A lone tryptophan stands out among the arginines, glutamines and histidines of a helical patch on the target, a BetI-type transcriptional repressor C-terminal domain-containing protein. Its proposed partner is a 68-residue helical minibinder.

Target sequence: MNSSPPPLSLSITYKQAQRLTHYIQIFRRFAWENIEPTAERNAELRALQALHGRIMSKMDQHNESITLSIMPDERLAMKMMISHVLGRYQVSAATRERTLAIADLTALKSFLDGN

Starting binder sequence: KVKAFEEFVETANKFQKFLERVNEEEPSERLAKVTRELYRLMSKLIEADDKEEFEEIEKEILKLIDEN

Every structure and outcome here is a model's prediction, untested by experiment. Each design is made from, and compared with, the best so far, called the working design.

Problem. A12M lengthens an alanine in helix 1 of the starting binder, which has no reliable pose from which to read contacts. Is that a predicted gain, loss or wash?

Solution. A gain, and A12M is kept. The binder now has a defined pose, with Met12 against target His22 and Ile26. The longer, flexible side chain probably supplies a nonpolar anchor where alanine cannot reach.

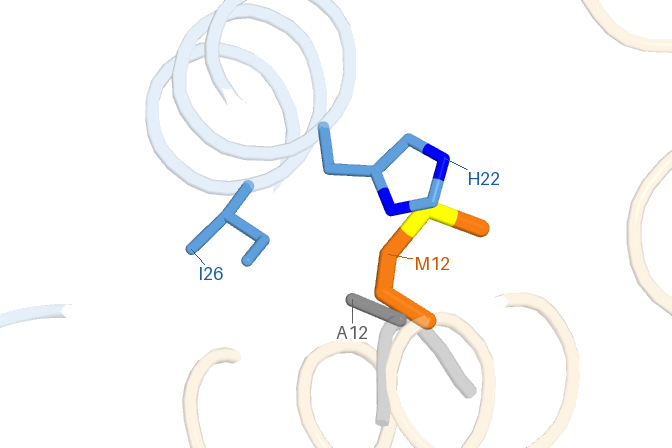
A12M is shown with the old side chain in gray, the new one in orange, and target His22 and Ile26 in blue. Only one of the repeated predictions is pictured each time, with dashes for its possible hydrogen bonds; only those that persist from model to model count as bonds in the text.

Problem. Y39K replaces a helix 2 tyrosine that hydrogen-bonds to target Gln18 and rests on Met56 and Met59. How does predicted affinity compare with the working design's?

Solution. It falls short, so Tyr39 stays. Lys39 forms a salt bridge with target Asp60, but binder Met42 and Ile46 lose their packing against target Gln25. The charge pair apparently cannot replace a ring covering the methionines.

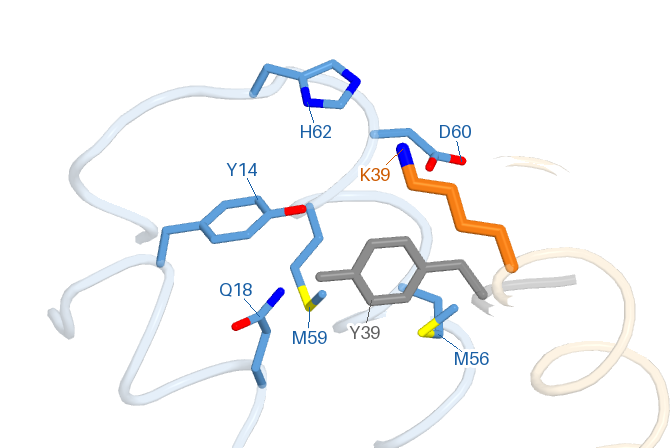
Y39K is shown with target residues including Gln18, Met56, Met59 and Asp60.

Problem. I46T/F54E changes Ile46 in helix 2, which contacts target Gln25, Arg28, Gln49 and His52, and Phe54 in helix 3, which lies against target Arg29 and Trp32. Is the prediction better, worse or a tie?

Solution. Worse, and neither is kept. Thr46 hydrogen-bonds to target Gln25 and His52, while Glu54 pairs with target Arg28 and Arg29. These polar links may not repay the lost nonpolar packing, though the blame cannot be divided.

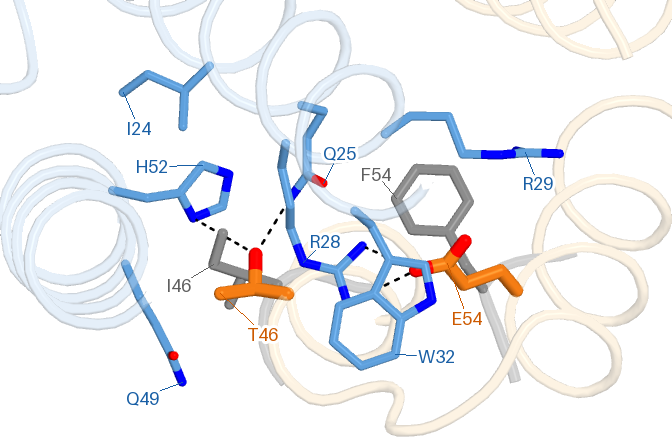
I46T/F54E is shown with target residues including Gln25, Arg28, Arg29, Trp32 and His52.

Problem. L45F enlarges a helix 2 leucine whose side chain meets target Gln25 and whose backbone hydrogen-bonds to Arg28. Is this predicted to be a worse binder?

Solution. Yes, and Leu45 stays. The design cannot be placed reliably on the target, so poor fit of the rigid ring is only a guess.

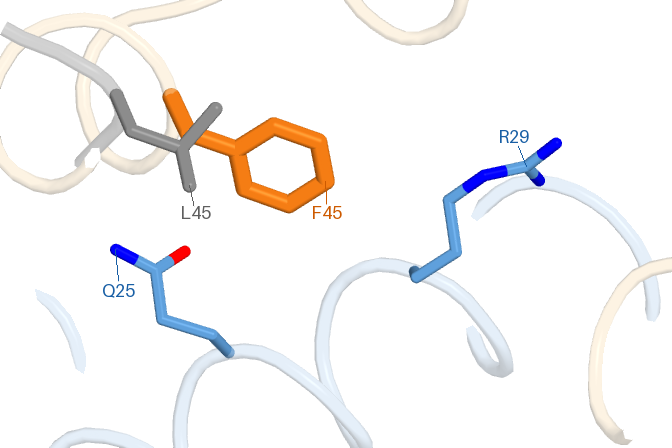
L45F is shown with target Gln25 and Arg29.

Problem. F15Q removes a helix 1 ring that leans on target His22. Does it reduce predicted affinity?

Solution. No, it leaves it about as is, and the working design stands. Gln15 only grazes target His22 and Gln25. Contacts appear near the binder's N-terminus while others vanish, perhaps balancing out.

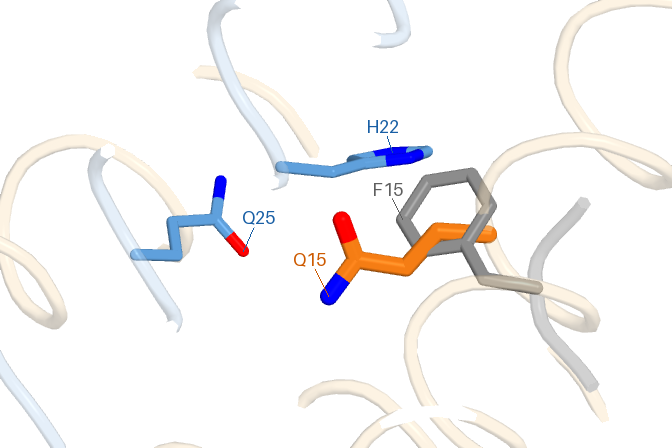
F15Q is shown beside target His22 and Gln25.

Problem. E47D shortens a helix 2 glutamate that just brushes target Gln49. What is the predicted binding verdict?

Solution. Indifferent: no real change, so Glu47 stays. Asp47 hydrogen-bonds to target Gln49, while binder Leu19 loses its packing against target Gln18. A hydrogen bond that competes with water may be worth little.

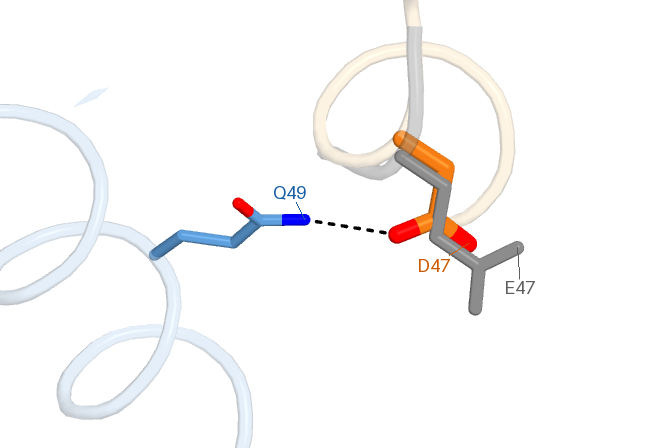
E47D is shown beside target Gln49.

Problem. I46Y puts an aromatic ring in place of the isoleucine nestled among target Gln25, Arg28, Gln49 and His52. Should we expect a gain, a loss or a wash?

Solution. A predicted loss, so Ile46 stays. Tyr46 hydrogen-bonds to the target backbone at Leu45 and Gln49 but gives up the packing against His52. Together with the threonine design, this suggests a preference for a medium-sized nonpolar side chain.

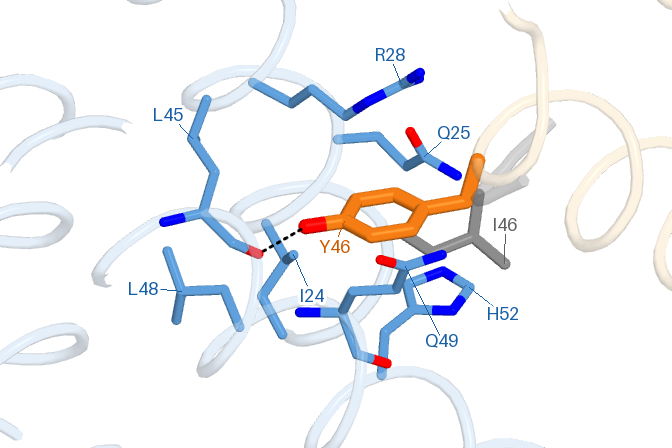
I46Y is shown with target residues including Gln25, Arg28, Leu45, Gln49 and His52.

Problem. M12A/K51Q trims the methionine touching target His22 and Ile26, and neutralizes a helix 3 lysine that pairs with target Glu33 while lying against the like-charged Arg29. How does predicted affinity compare with the working design's?

Solution. It falls far short, with no dependable pose, and both changes are dropped. The starting binder also had Ala12 and lacked such a pose, so losing methionine is the likely cause. The effect of Gln51 is unknown.

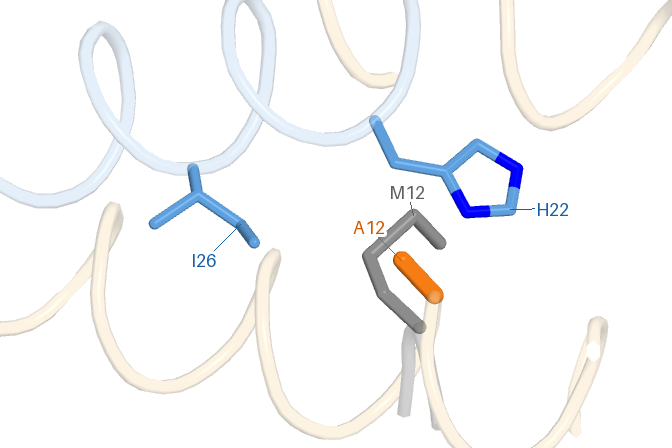
M12A is laid onto the earlier design's pose, with target His22 and Ile26.

Problem. K51R changes that same lysine, beside target Arg29 and Glu33, while keeping its charge. Would you tag the prediction better, worse or tie?

Solution. Tie, and Lys51 stays. Arg51 still pairs with target Glu33 and still sits near Arg29, so attraction and repulsion probably balance much as before.

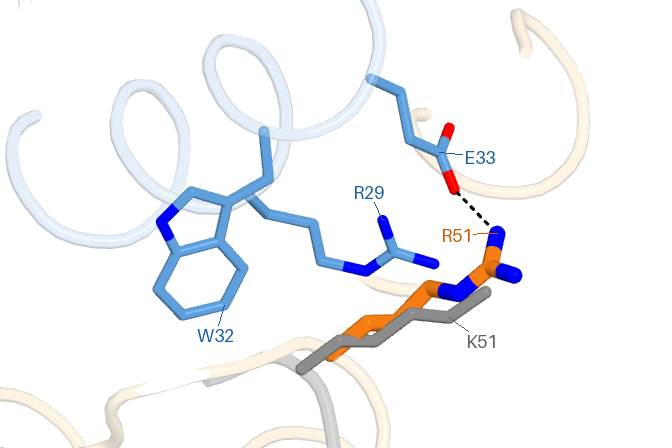
K51R is shown with target Arg29, Trp32 and Glu33.

Problem. K1E/L45F reverses the charge of the binder's first residue, which skims target Glu33, and enlarges the leucine contacting target Gln25 and Arg28. Is predicted binding worse?

Solution. Yes, and neither is kept. Glu1 hardly reaches target Asn34, Phe45 lies against target Gln25 and Arg29, and binder Met42 loses target Met56. Since L45F alone also does worse, the ring is the likelier cause.

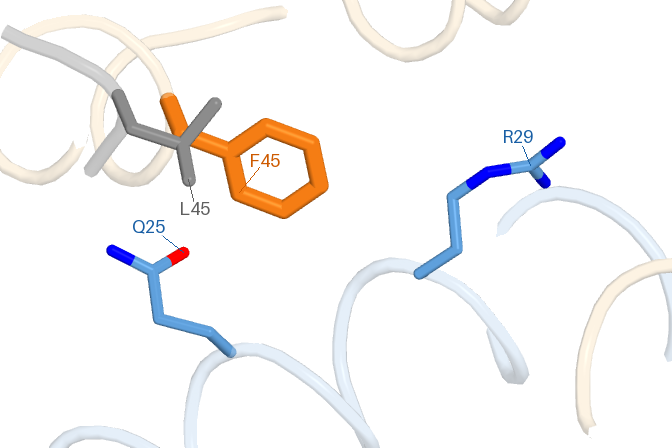
The L45F change of this pair is shown with target Gln25 and Arg29.

Problem. Q16L puts leucine in place of a helix 1 glutamine that hydrogen-bonds to target Gln18. Does it reduce predicted affinity?

Solution. Yes, greatly, so Gln16 stays. No trustworthy pose remains to inspect. Leucine's side chain cannot hydrogen-bond, and it may leave nearby polar groups without a partner.

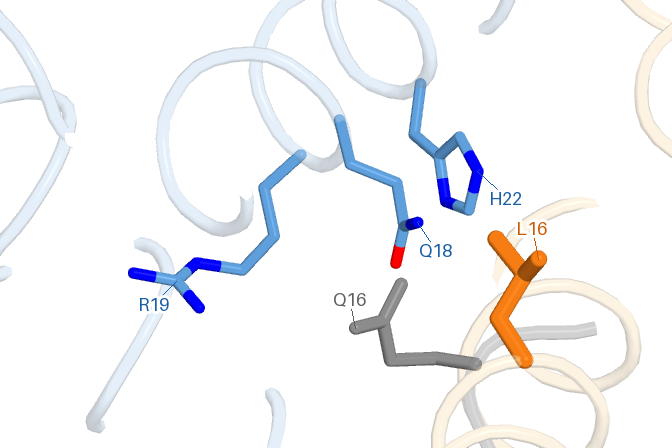
Q16L is laid onto the earlier design's pose, with target Gln18, Arg19 and His22.

Problem. E47R reverses the charge of the glutamate in faint contact with target Gln49. What is the verdict on modelled binding?

Solution. Indifferent, and the change is not kept. Arg47 also only brushes target Gln49, suggesting that charge matters little at this edge of the interface.

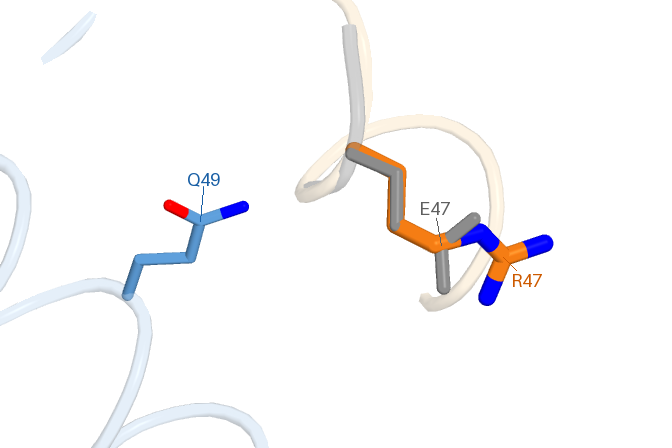
E47R is shown beside target Gln49.

Problem. N23D gives a negative charge to a helix 1 position whose asparagine scarcely reaches target Lys15. Is the computed result a gain, loss or wash?

Solution. A large gain, and N23D joins the working design. Asp23 forms a salt bridge with target Lys15, although binder Met42 loses target Met56. Aspartate is nearly the same shape as asparagine, so the benefit probably comes from its charge.

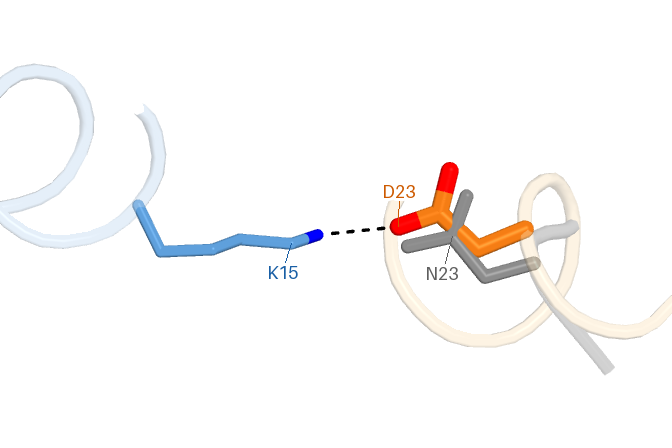
N23D is shown beside target Lys15.

Problem. F8E puts an acid in place of a helix 1 ring pressed against target Gln25, Ile26 and Arg29. How does expected affinity compare with the working design's?

Solution. It falls far short, so Phe8 stays. Glu8 pairs with target Arg29 but no longer covers Gln25 or Ile26, and binder Val9 loses target Ile26 too. Uncovering that nonpolar surface seems to cost much more than the salt bridge returns.

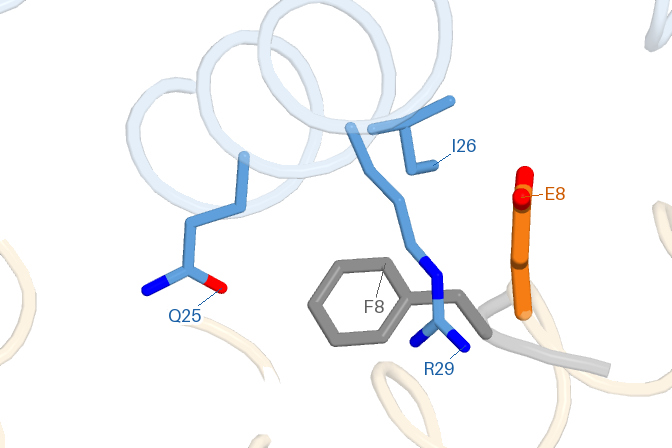
F8E is shown with target Gln25, Ile26 and Arg29.

Problem. D23T/E47F replaces the aspartate paired with target Lys15 and the glutamate that, in the present working design, hydrogen-bonds to target Gln49. Is the prediction better, worse or a tie?

Solution. Far worse, and both are dropped. Thr23 makes no lasting contact, and Phe47 only grazes target Arg28 and Gln49. The missing salt bridge is the likelier cause, given the earlier tolerance at position 47, but this pair does not isolate it.

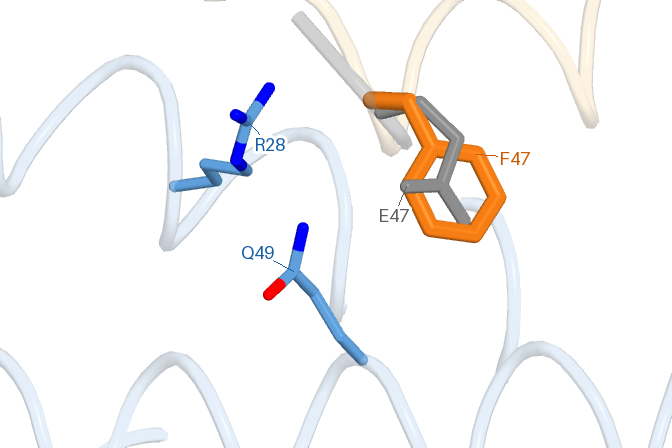
E47F is shown with target Arg28 and Gln49.

Problem. K1R/E47S changes the terminal lysine, now resting on target Asn34, and the glutamate bonded to target Gln49. Is this expected to be a worse binder?

Solution. No, predicted binding is about the same, and the working design stands. Arg1 skims target Glu33, and Ser47 skims target Arg28 and Gln49. Both positions appear peripheral.

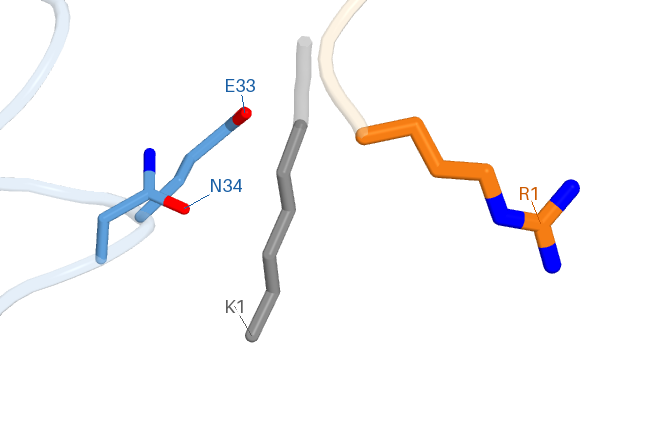
K1R is shown with target Glu33 and Asn34.

Problem. M12H/L19S makes two helix 1 residues polar: Met12, which contacts target His22 and Ile26, and Leu19, which contacts target Gln18. Does it reduce predicted affinity?

Solution. Yes, sharply, and neither is kept. His12 retains target His22 but loses Ile26, while Ser19 hydrogen-bonds to target Gln18. Reduced nonpolar packing is a plausible reason, though either change could be responsible.

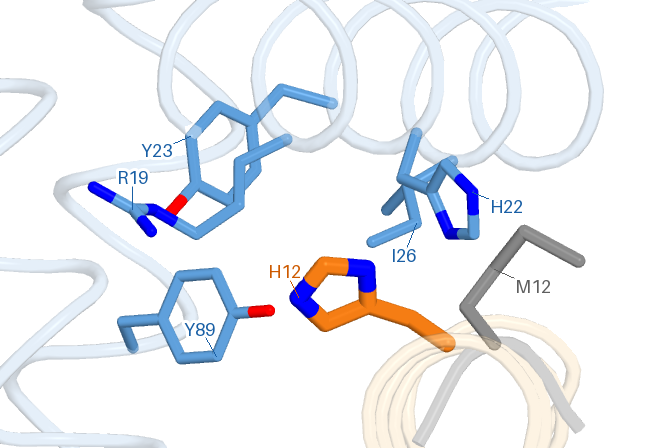
M12H is shown with target residues including His22, Ile26 and Tyr89.

Problem. N13H puts histidine in place of a helix 1 asparagine lying against target Glu97. What is the predicted binding verdict?

Solution. Favorable: stronger modelled binding, and N13H is kept. His13 maintains contact with target Glu97 and both hydrogen-bonds to and packs against Tyr89. Its polar ring probably suits this spot because it can do both jobs.

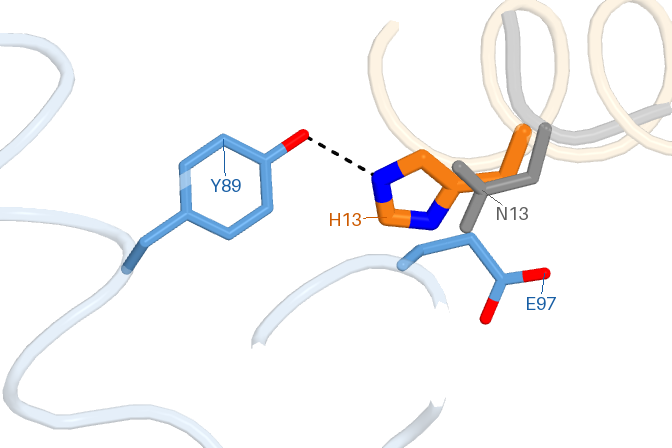
N13H is shown with target Tyr89 and Glu97.

Problem. K17R/K51E changes Lys17 in helix 1, paired with target Glu97, and Lys51 in helix 3, which now rests on target Trp32 and pairs with Glu33. Is that a predicted gain, loss or wash?

Solution. A gain, and both are kept. Arg17 preserves the bridge to target Glu97. Glu51 switches partners to target Arg29, though it sits near the like-charged Glu33, and binder Met12 adds a backbone hydrogen bond to target His22. Better charge pairing may explain the result, but neither change can be credited alone.

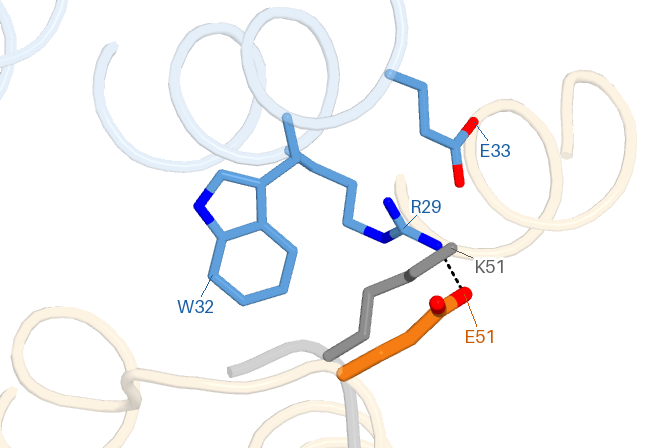
K51E is shown with target Arg29, Trp32 and Glu33.

The best design overall is A12M/N13H/K17R/N23D/K51E. It is predicted to bind far better than the start, and its interface is modelled with confidence.

Final binder sequence: KVKAFEEFVETMHKFQRFLERVDEEEPSERLAKVTRELYRLMSKLIEADDEEEFEEIEKEILKLIDEN

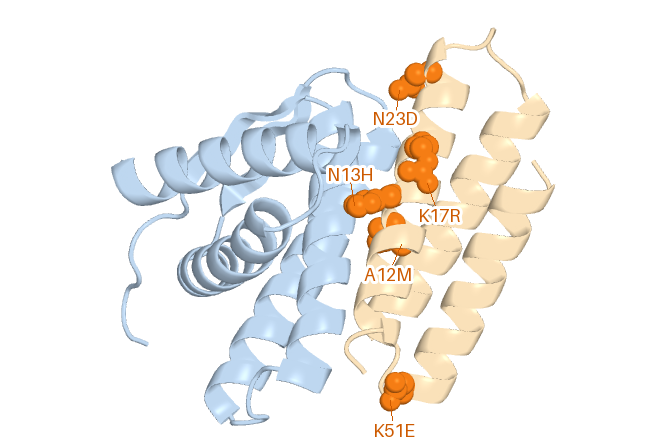
The whole final complex is shown with the target in pale blue, the binder in pale orange, and side chains that differ from the start as orange spheres.

The predictions favor a binder with a nonpolar center. On helix 1, that means an aromatic ring at position 8 and methionine at 12, together covering target His22, Gln25, Ile26 and Arg29. On helix 2, they favor Tyr39 over target Met56 and Met59, and medium-sized aliphatic residues at 45 and 46 around target Gln25. Binder Phe54 covers target Arg29 and Trp32, though its contribution is never tested alone.

Around that center, they favor polar side chains matched to their neighbors: an acid at binder position 23 for target Lys15, histidine at 13 for target Tyr89, and glutamine at 16 near target Gln18 and His22. Binder Arg17 and Glu51 are favored as a pair, facing target Glu97 and Arg29 respectively. Binder positions 1, 15 and 47 appear more forgiving.

The changes to avoid are aromatic bulk at binder positions 45 and 46, leucine at 16, and trading the central packing residues for charged or polar ones. In these models, a salt bridge helps where it replaces a faint contact, as at position 23, but does not make up for a lost ring at 8 or 39.